Target, a MerR family transcriptional regulator from Gammaproteobacteria (possibly one domain of it): MPLKNQSRLYTISDLASEFGITPRTIRFYESERLLEPESRESHGTRHYGERARVRLKLILRGKRLGFSLAESKSLIELYNADSDNTEQLQRFLELIAQHRQQLQRQKQDIAVLEQELDAAEQRVRQAMPGSTAN

Starting design, a 122-residue nanobody: QVQLQESGGGLVQAGGSLRLSCAASGRNVKELILGWFRQAPGKEREFVAAVSWSERSTYNADSVKGRFTISRDNAKNTVSLQMNSLKPEDTAVYYCAAAKFGFDDDDDFPYWGQGTQVTVSS

Predicted complex (target, then binder):
Amino acid sequence: MPLKNQSRLYTISDLASEFGITPRTIRFYESERLLEPESRESHGTRHYGERARVRLKLILRGKRLGFSLAESKSLIELYNADSDNTEQLQRFLELIAQHRQQLQRQKQDIAVLEQELDAAEQRVRQAMPGSTAN
Amino acid sequence: QVQLQESGGGLVQAGGSLRLSCAASGRNVKELILGWFRQAPGKEREFVAAVSWSERSTYNADSVKGRFTISRDNAKNTVSLQMNSLKPEDTAVYYCAAAKFGFDDDDDFPYWGQGTQVTVSS
């Protein structure tokens, strides 16, 4: 195996296996311009570089966090391997904050419903014959 | 929150054509991947075709390539499947489906229509 090579190449099968997705999905991301192959060999297997692998990681992280693919695409379009990526990181924080706020609202709605169920249960138990002054 | 309704199914002779349509409604439907699946009696549901929100990318299963064409109209929030050169083996219930992120299998599609029957007589 080569030692830490900056120009390491991956086949579509390598990436599909690493990330647990199909070559069909990788080709779909490529057609949507989310990924680009490193070499455009017209009669050979497509090869992807580390830039494409990083983009695929970003796409799949967005899926894990509940982002839409459009939101994930906005992060990918801001990525630049030759910079500190301050703008991308700021956008990422904005998306995280938006999704966290939505999640917190859902948690509060669930907590309120649980409290309503508890109160209803207590009223029913107190209305049961023989429940008073045990 | 996303509803899908198919139309255009029916009975058609082998070699004929049929056009299915699916109306999508709900929040952020323009950001969804729209597609079609089908399920013949006694078989697993299978992917037929999909089209991205950009309308730029389409993907067809090998079994229907050259015969079926998927398209979408983002102004009307509809997806259509033009089916030409139909064969008896195309007989199935056809489902409109929508996904947020990918289309590797059924699990990627959280939204489904009720289905429309397509019957191809020999």

The site lay on two stretches of the target. One ran from Ile21 to Arg33 and included a helix bearing Arg24, Thr25, Phe28, Tyr29 and Glu32. The other ran from Ile59 to Ser72, with a short loop between two helices. The binder met them mainly through CDR2 and CDR3.

All structures and binding effects here were computed, and none was measured. Numbering is sequential along each chain and follows no antibody scheme. Mutations are always in the binder, and the parent is the best design at that point.

## Mutant 1: position 108

Changing aspartate 108 to glycine, in CDR3, made predicted binding weaker. The aspartate had formed a salt bridge with target Lys63, which glycine cannot do. The mutant had no reliable pose, so the lost charge pair was a likely cause, though added loop flexibility may have mattered too. The starting design remained the parent.

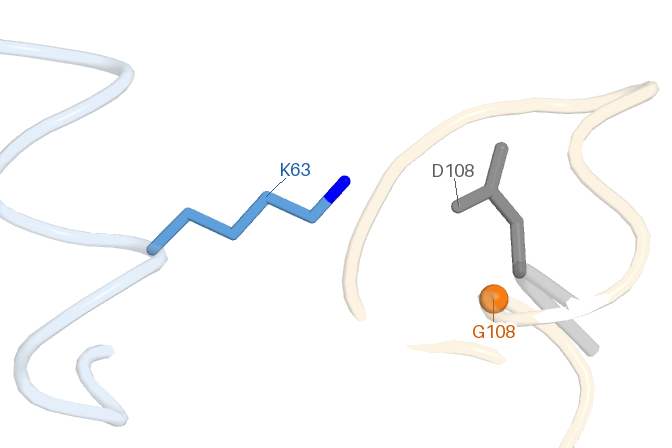
Aspartate 108 to glycine beside target Lys63, with the old side chain gray, the new one orange and target residues blue. Throughout, dashed lines are the polar contacts of just the one model drawn; the text follows the consensus of the predictions, so the two can differ.

## Mutant 2: positions 52, 59, 104 and 108

Serine 52 to glycine, tyrosine 59 to phenylalanine, aspartate 104 to leucine and aspartate 108 to glutamine together made predicted affinity fall sharply. The mutations removed groups that had bonded to the target: Ser52 to Glu32, Asp104 to Thr22 and Thr25, and Asp108 to Lys63. Tyr59 had rested against target Arg24. No dependable complex emerged, and the mutant was dropped with the blame undivided.

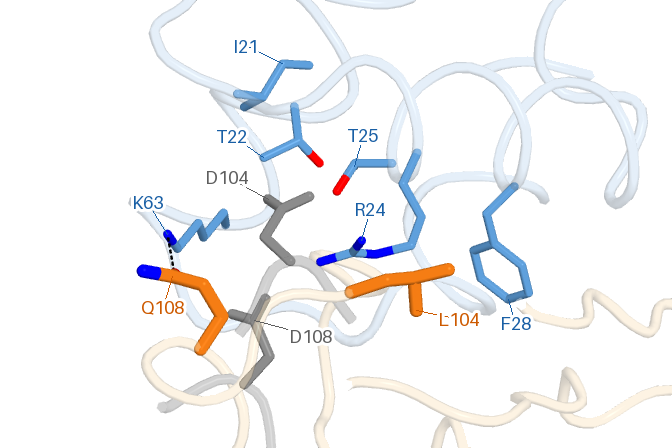
Aspartate 104 to leucine and aspartate 108 to glutamine, with target Thr22, Arg24, Thr25 and Lys63.

## Mutant 3: positions 101, 102 and 106

Phenylalanine 101 to tyrosine, glycine 102 to serine and aspartate 106 to glutamate gave a design superior by the score, which became the parent. Tyr101 kept most of the ring's packing, against target Ile59, Gly62, Lys63, Ser68 and Leu69, and added hydrogen bonds to target Ser72 and the Lys63 backbone. Ser102 settled against target Thr25, while position 106 stayed clear of the interface. A hydroxyl plausibly suited the polar edge of the pocket around residue 101, but its effect was not isolated.

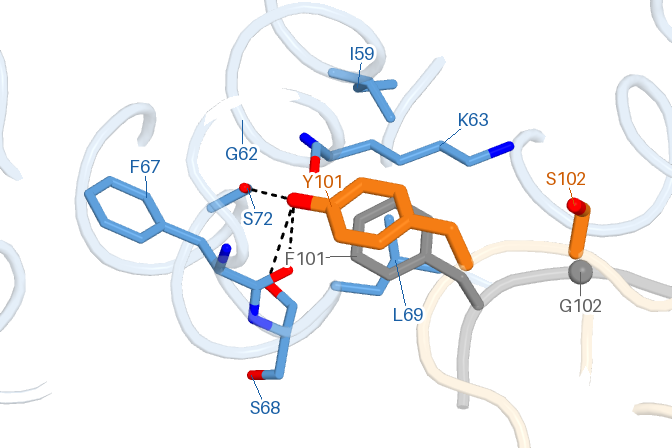
Phenylalanine 101 to tyrosine and glycine 102 to serine, with target Ile59, Lys63, Leu69 and Ser72.

## Mutant 4: positions 31, 59 and 101

Glutamate 31 to aspartate, tyrosine 59 to proline and tyrosine 101 to aspartate were jointly predicted to be harmful, and were not kept. Asp101 retained the backbone hydrogen bond to target Tyr29 but packed only against Lys63 and Leu69. Pro59 lost touch with target Arg24 and Phe28, and Asp31 lacked the glutamate's hydrogen bond to target Ser68. Any of these losses could have contributed.

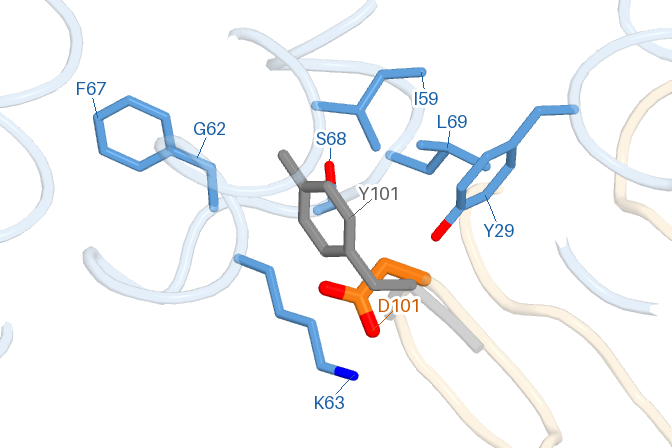
Tyrosine 101 to aspartate among target Tyr29, Ile59, Lys63 and Leu69.

## Mutant 5: position 102

Serine 102 to asparagine was predicted to be harmless, ranking about level with the parent. Asn102 still lay against target Thr25 and added a hydrogen bond to target Lys63. The extra bond brought no evident gain, perhaps because it only replaced bonds to water. Serine was retained.

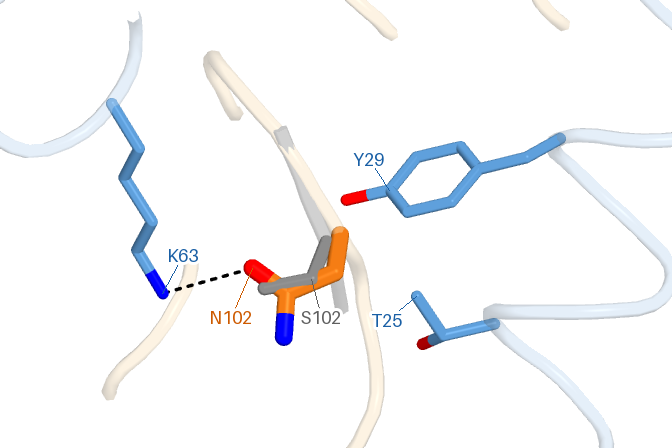
Serine 102 to asparagine near target Thr25, Tyr29 and Lys63.

## Mutant 6: position 101

With tyrosine 101 to glutamate alone, predicted binding was far weaker. The ring had packed against target Ile59, Gly62 and Leu69, and without it no convincing pose was found. A carboxylate probably fitted this largely nonpolar pocket badly, even with target Lys63 close by. The parent kept Tyr101.

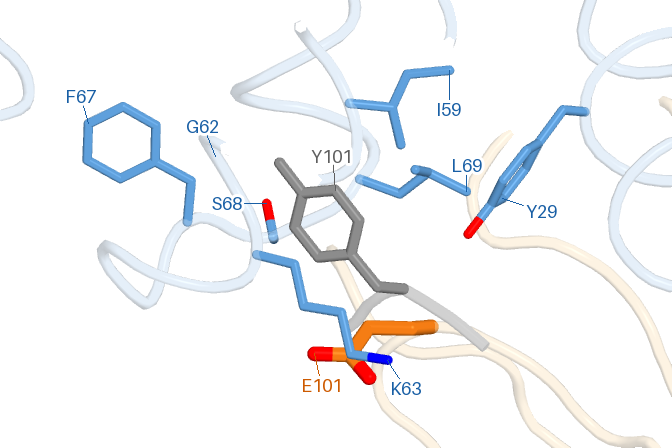
Tyrosine 101 to glutamate among target Ile59, Gly62, Lys63 and Leu69.

## Mutant 7: position 103

Predicted affinity rose with phenylalanine 103 to leucine, and this mutant became the parent. Like the ring, leucine packed against target Arg24 and Phe28. Its backbone kept the hydrogen bond to Arg24 and gained one to target Thr25, while binder Ser57 made new contacts with target Ser31 and Glu32. In this background, a smaller hydrophobic side chain may have let the loops seat more closely.

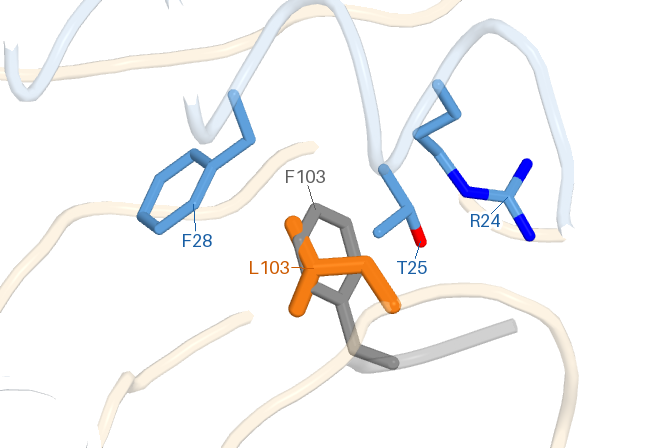
Phenylalanine 103 to leucine against target Arg24, Thr25 and Phe28.

## Mutant 8: positions 52, 59, 102 and 104

Serine 52 to tyrosine, tyrosine 59 to methionine, serine 102 to alanine and aspartate 104 to valine proved far inferior by the score and were discarded. In the parent, Ser52 had hydrogen-bonded to target Glu32, Ser102 to target Tyr29 and Lys63, and Asp104 to target Thr22 and Thr25. Tyr59 had leaned on target Arg24 and Arg27. Replacing three small polar groups at once may have broken this network, though the pose was too uncertain to show it.

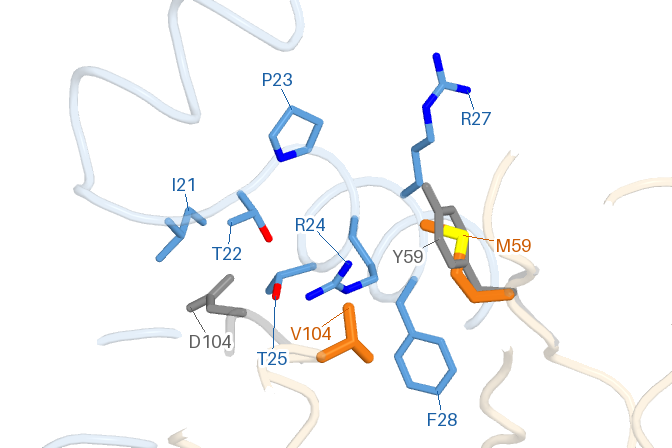
Aspartate 104 to valine and tyrosine 59 to methionine, overlaid on the parent's pose, with target Thr22, Arg24, Thr25 and Arg27.

## Mutant 9: positions 54, 59, 101 and 103

Combining serine 54 to tyrosine, tyrosine 59 to leucine, tyrosine 101 to glutamate and leucine 103 to glutamate caused a large fall in predicted affinity. Charges replaced both the ring in the target's Ile59 pocket and the leucine on target Phe28, and no trustworthy pose remained. Glu101 had been very damaging alone, so the result said little about the other three mutations. The parent stood.

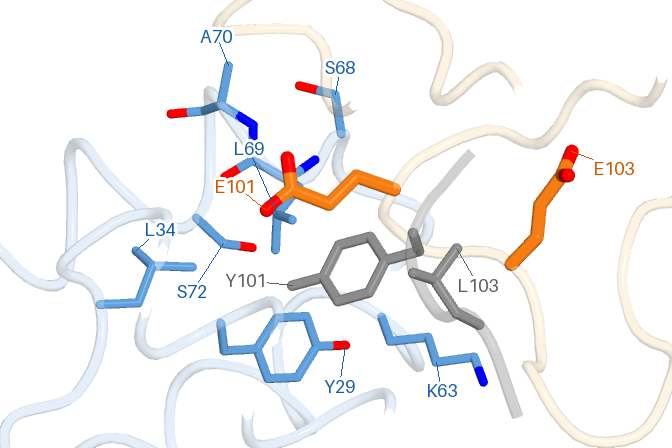
Tyrosine 101 to glutamate and leucine 103 to glutamate, overlaid on the parent's pose, with target Tyr29, Lys63, Leu69 and Ser72.

## Mutant 10: positions 33, 59, 101 and 102

Isoleucine 33 to proline, tyrosine 59 to asparagine, tyrosine 101 to tryptophan and serine 102 to asparagine were predicted to be very harmful as a set, and none was kept. Ile33 had packed against target Phe28, and Tyr59 against target Arg24 and Arg27. Proline may have distorted CDR1, or tryptophan may have overfilled the pocket at 101, but the mutant could not be placed with confidence. Asn102 had been neutral in an earlier parent, making it the least likely cause.

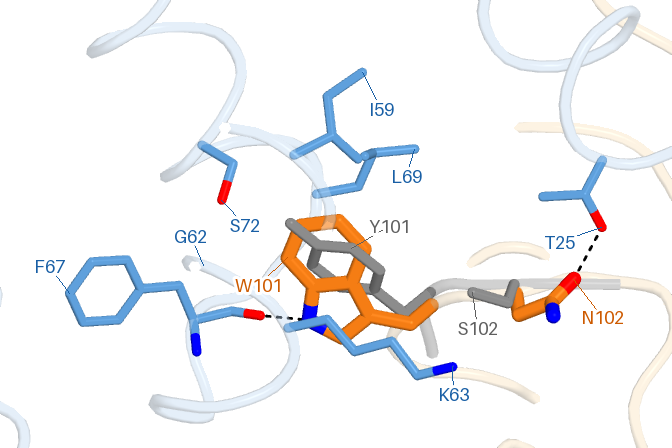
Tyrosine 101 to tryptophan and serine 102 to asparagine, with target Thr25, Ile59, Lys63 and Leu69.

## Mutant 11: positions 30, 31 and 103

Predicted binding was weaker after lysine 30 to asparagine, glutamate 31 to aspartate and leucine 103 to phenylalanine, so the parent was unchanged. The two CDR1 positions had little or no target contact before or after. Phe103 lacked the backbone bond to target Thr25, and binder Ser57 lost its contacts with target Ser31 and Glu32. This reversed the gains of mutant 7, although the CDR1 mutations may also have played a part.

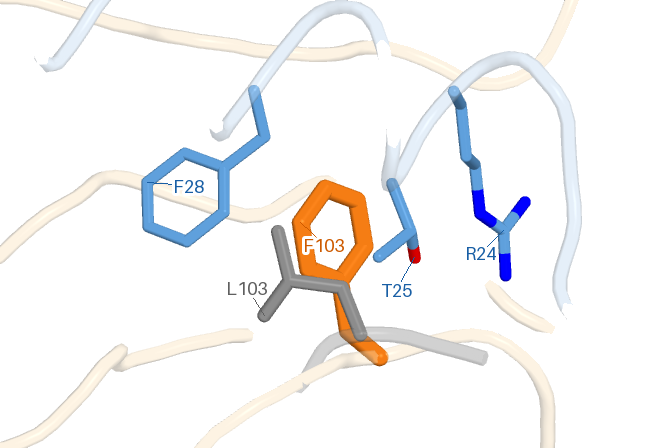
Leucine 103 to phenylalanine against target Arg24, Thr25 and Phe28.

## Mutant 12: positions 31, 101, 102 and 103

Glutamate 31 to aspartate, tyrosine 101 to phenylalanine, serine 102 to alanine and leucine 103 to glycine made a mutant inferior by the score, which was set aside. Phe101 still occupied the pocket but made none of the tyrosine's hydrogen bonds. Ala102 traded its hydrogen bonds for packing against target Phe28 and Tyr29, and Gly103 only grazed target Thr25. A new salt bridge from binder Asp104 to target Arg24 was apparently not enough to compensate.

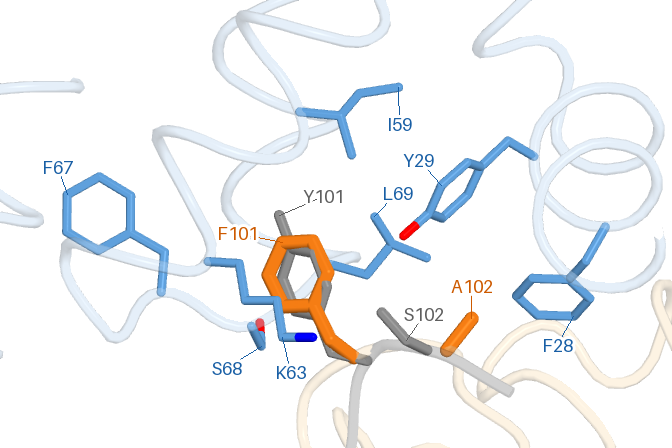
Tyrosine 101 to phenylalanine and serine 102 to alanine, with target Phe28, Tyr29, Lys63 and Leu69.

## Mutant 13: positions 30, 103 and 105

Lysine 30 to asparagine, leucine 103 to phenylalanine and aspartate 105 to asparagine lowered predicted affinity and were not carried forward. Again the backbone bond from residue 103 to target Thr25 disappeared, as did the contacts of binder Ser57 with target Ser31. Position 105 lost a marginal contact with target Arg24, and position 30 had none to lose.

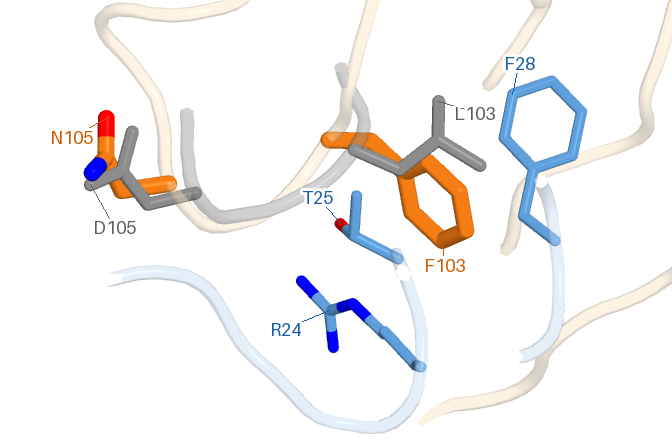
Leucine 103 to phenylalanine and aspartate 105 to asparagine, with target Arg24, Thr25 and Phe28.

## Mutant 14: positions 32, 55, 103 and 105

Leucine 32 to tyrosine, glutamate 55 to glycine, leucine 103 to phenylalanine and aspartate 105 to asparagine made predicted binding stronger, and all four entered the parent. Tyr32 made no steady target contact, Gly55 only brushed target Glu32, and Phe103 again lacked the bond to target Thr25. Elsewhere, binder Ala50 and Trp53 gained packing against target Phe28, and Trp53 also reached target Tyr29.

Mutant 13 shared the mutations at 103 and 105, so the difference lay in Tyr32, Gly55 or the retained Lys30. Their direct contacts did not explain it. Removing Glu55 may have eased repulsion from target Glu32 or let CDR2 settle differently.

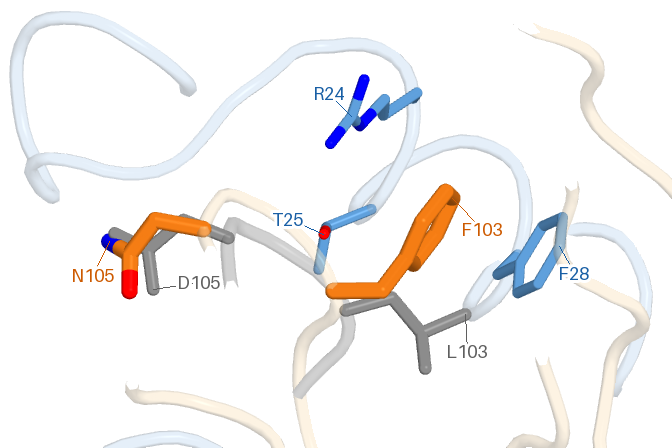
Leucine 103 to phenylalanine and aspartate 105 to asparagine beside target Arg24, Thr25 and Phe28.

## Mutant 15: positions 53, 56 and 100

Tryptophan 53 to glycine, arginine 56 to glycine and lysine 100 to glutamate were predicted to be harmful together, and the parent stayed. Trp53 had spanned target Phe28, Tyr29, Glu32 and Leu69, and Arg56 had bonded to the backbone of target Ser31. Neither glycine held a contact, and binder Ser52 also let go of target Glu32. Position 100 was peripheral in both designs, so the stripped CDR2 seemed the likelier cause.

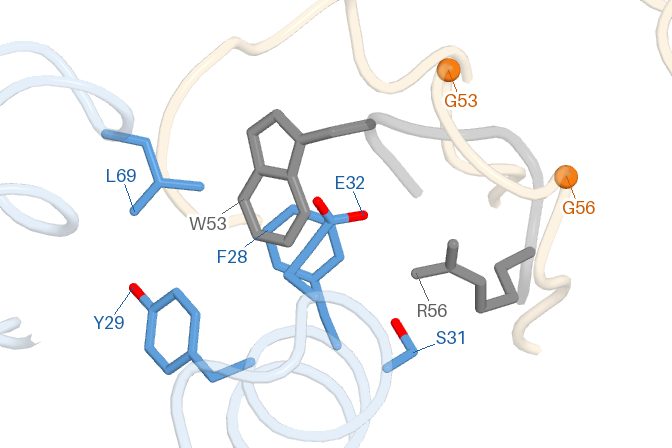
Tryptophan 53 to glycine and arginine 56 to glycine, with target Phe28, Tyr29, Ser31, Glu32 and Leu69.

## Mutant 16: position 54

Predicted affinity fell steeply with serine 54 to isoleucine, which was rejected. The serine had hydrogen-bonded to target Glu32 through both side chain and backbone, whereas isoleucine hardly reached it. Binder Ala50, Ser52 and Trp53 each lost some packing as well. A small hydrogen-bond donor here probably helped hold CDR2 against the acidic side chain.

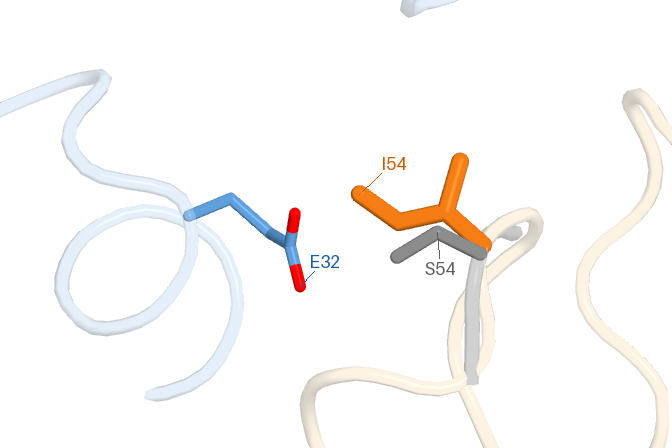
Serine 54 to isoleucine beside target Glu32, with the parent overlaid on the mutant's pose.

## Mutant 17: position 104

Aspartate 104 to leucine was far inferior by the score and was not adopted. The aspartate had hydrogen-bonded to target Thr22 and Thr25 at the start of the helix, where a carboxylate can accept bonds from both hydroxyls and backbone amides. Leucine has a similar shape but no such acceptors, and it yielded no credible pose. This loss may also have contributed to the results for mutants 2 and 8.

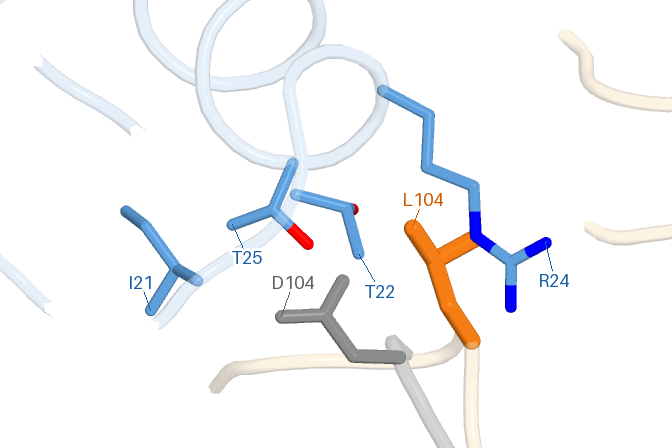
Aspartate 104 to leucine, overlaid on the parent's pose, with target Ile21, Thr22, Arg24 and Thr25.

## Mutant 18: position 103

Phenylalanine 103 to glycine left predicted binding much weaker, so phenylalanine stayed. The backbone hydrogen bond to target Arg24 survived, but the packing against target Arg24 and Phe28 was gone. The position appeared to need hydrophobic bulk, which both leucine and phenylalanine had supplied.

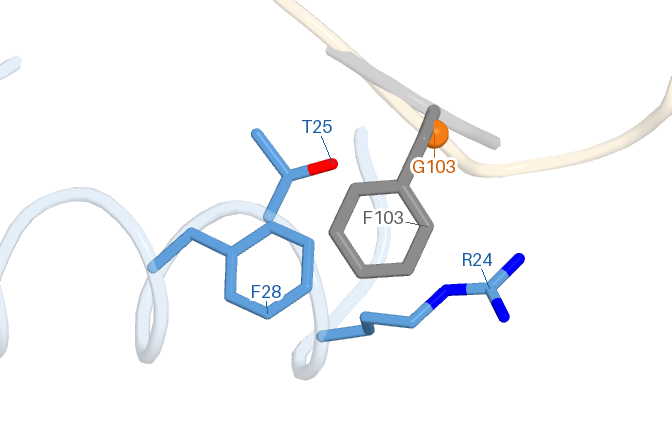
Phenylalanine 103 to glycine beside target Arg24, Thr25 and Phe28.

## The final design

The best design overall was mutant 14: QVQLQESGGGLVQAGGSLRLSCAASGRNVKEYILGWFRQAPGKEREFVAAVSWSGRSTYNADSVKGRFTISRDNAKNTVSLQMNSLKPEDTAVYYCAAAKYSFDNEDDFPYWGQGTQVTVSS

It was far superior to the start by the score, with a moderately confident predicted interface. It differed by Tyr32, Gly55, Tyr101, Ser102, Asn105 and Glu106, position 103 having returned to phenylalanine.

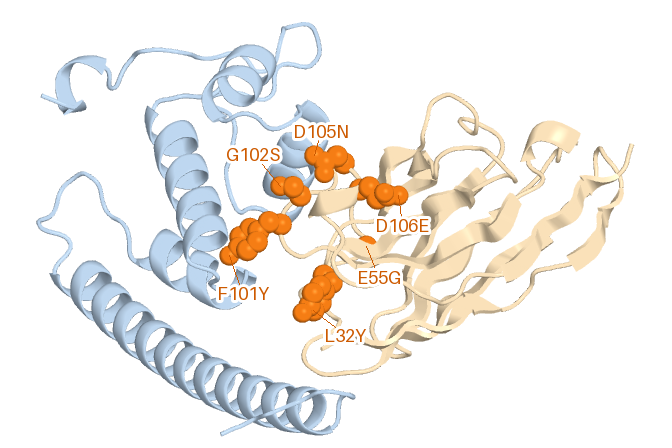
The final complex, with the target pale blue, the binder pale orange and the side chains that differ from the start as orange spheres.

The predictions favored three CDR3 anchors. Position 101 did best with tyrosine, its ring among target Ile59, Lys63, Phe67 and Leu69 and its hydroxyl within reach of Ser72. Position 103 needed a hydrophobic side chain against target Arg24 and Phe28, and both leucine and phenylalanine served, depending on the background. Position 104 called for aspartate, bonded to target Thr22 and Thr25. Alongside these, the predictions favored keeping Asp108 paired with target Lys63, while position 102 accepted serine or asparagine.

In CDR2, the favored arrangement had Ser52 and Ser54 bonded to target Glu32, with Trp53 and Tyr59 packed around target Phe28. Of these, only Ser54 was tested alone. The clearest things to avoid, by these predictions, were an acidic side chain at 101, glycine at 103 or 108, and a hydrophobic replacement for Ser54 or Asp104.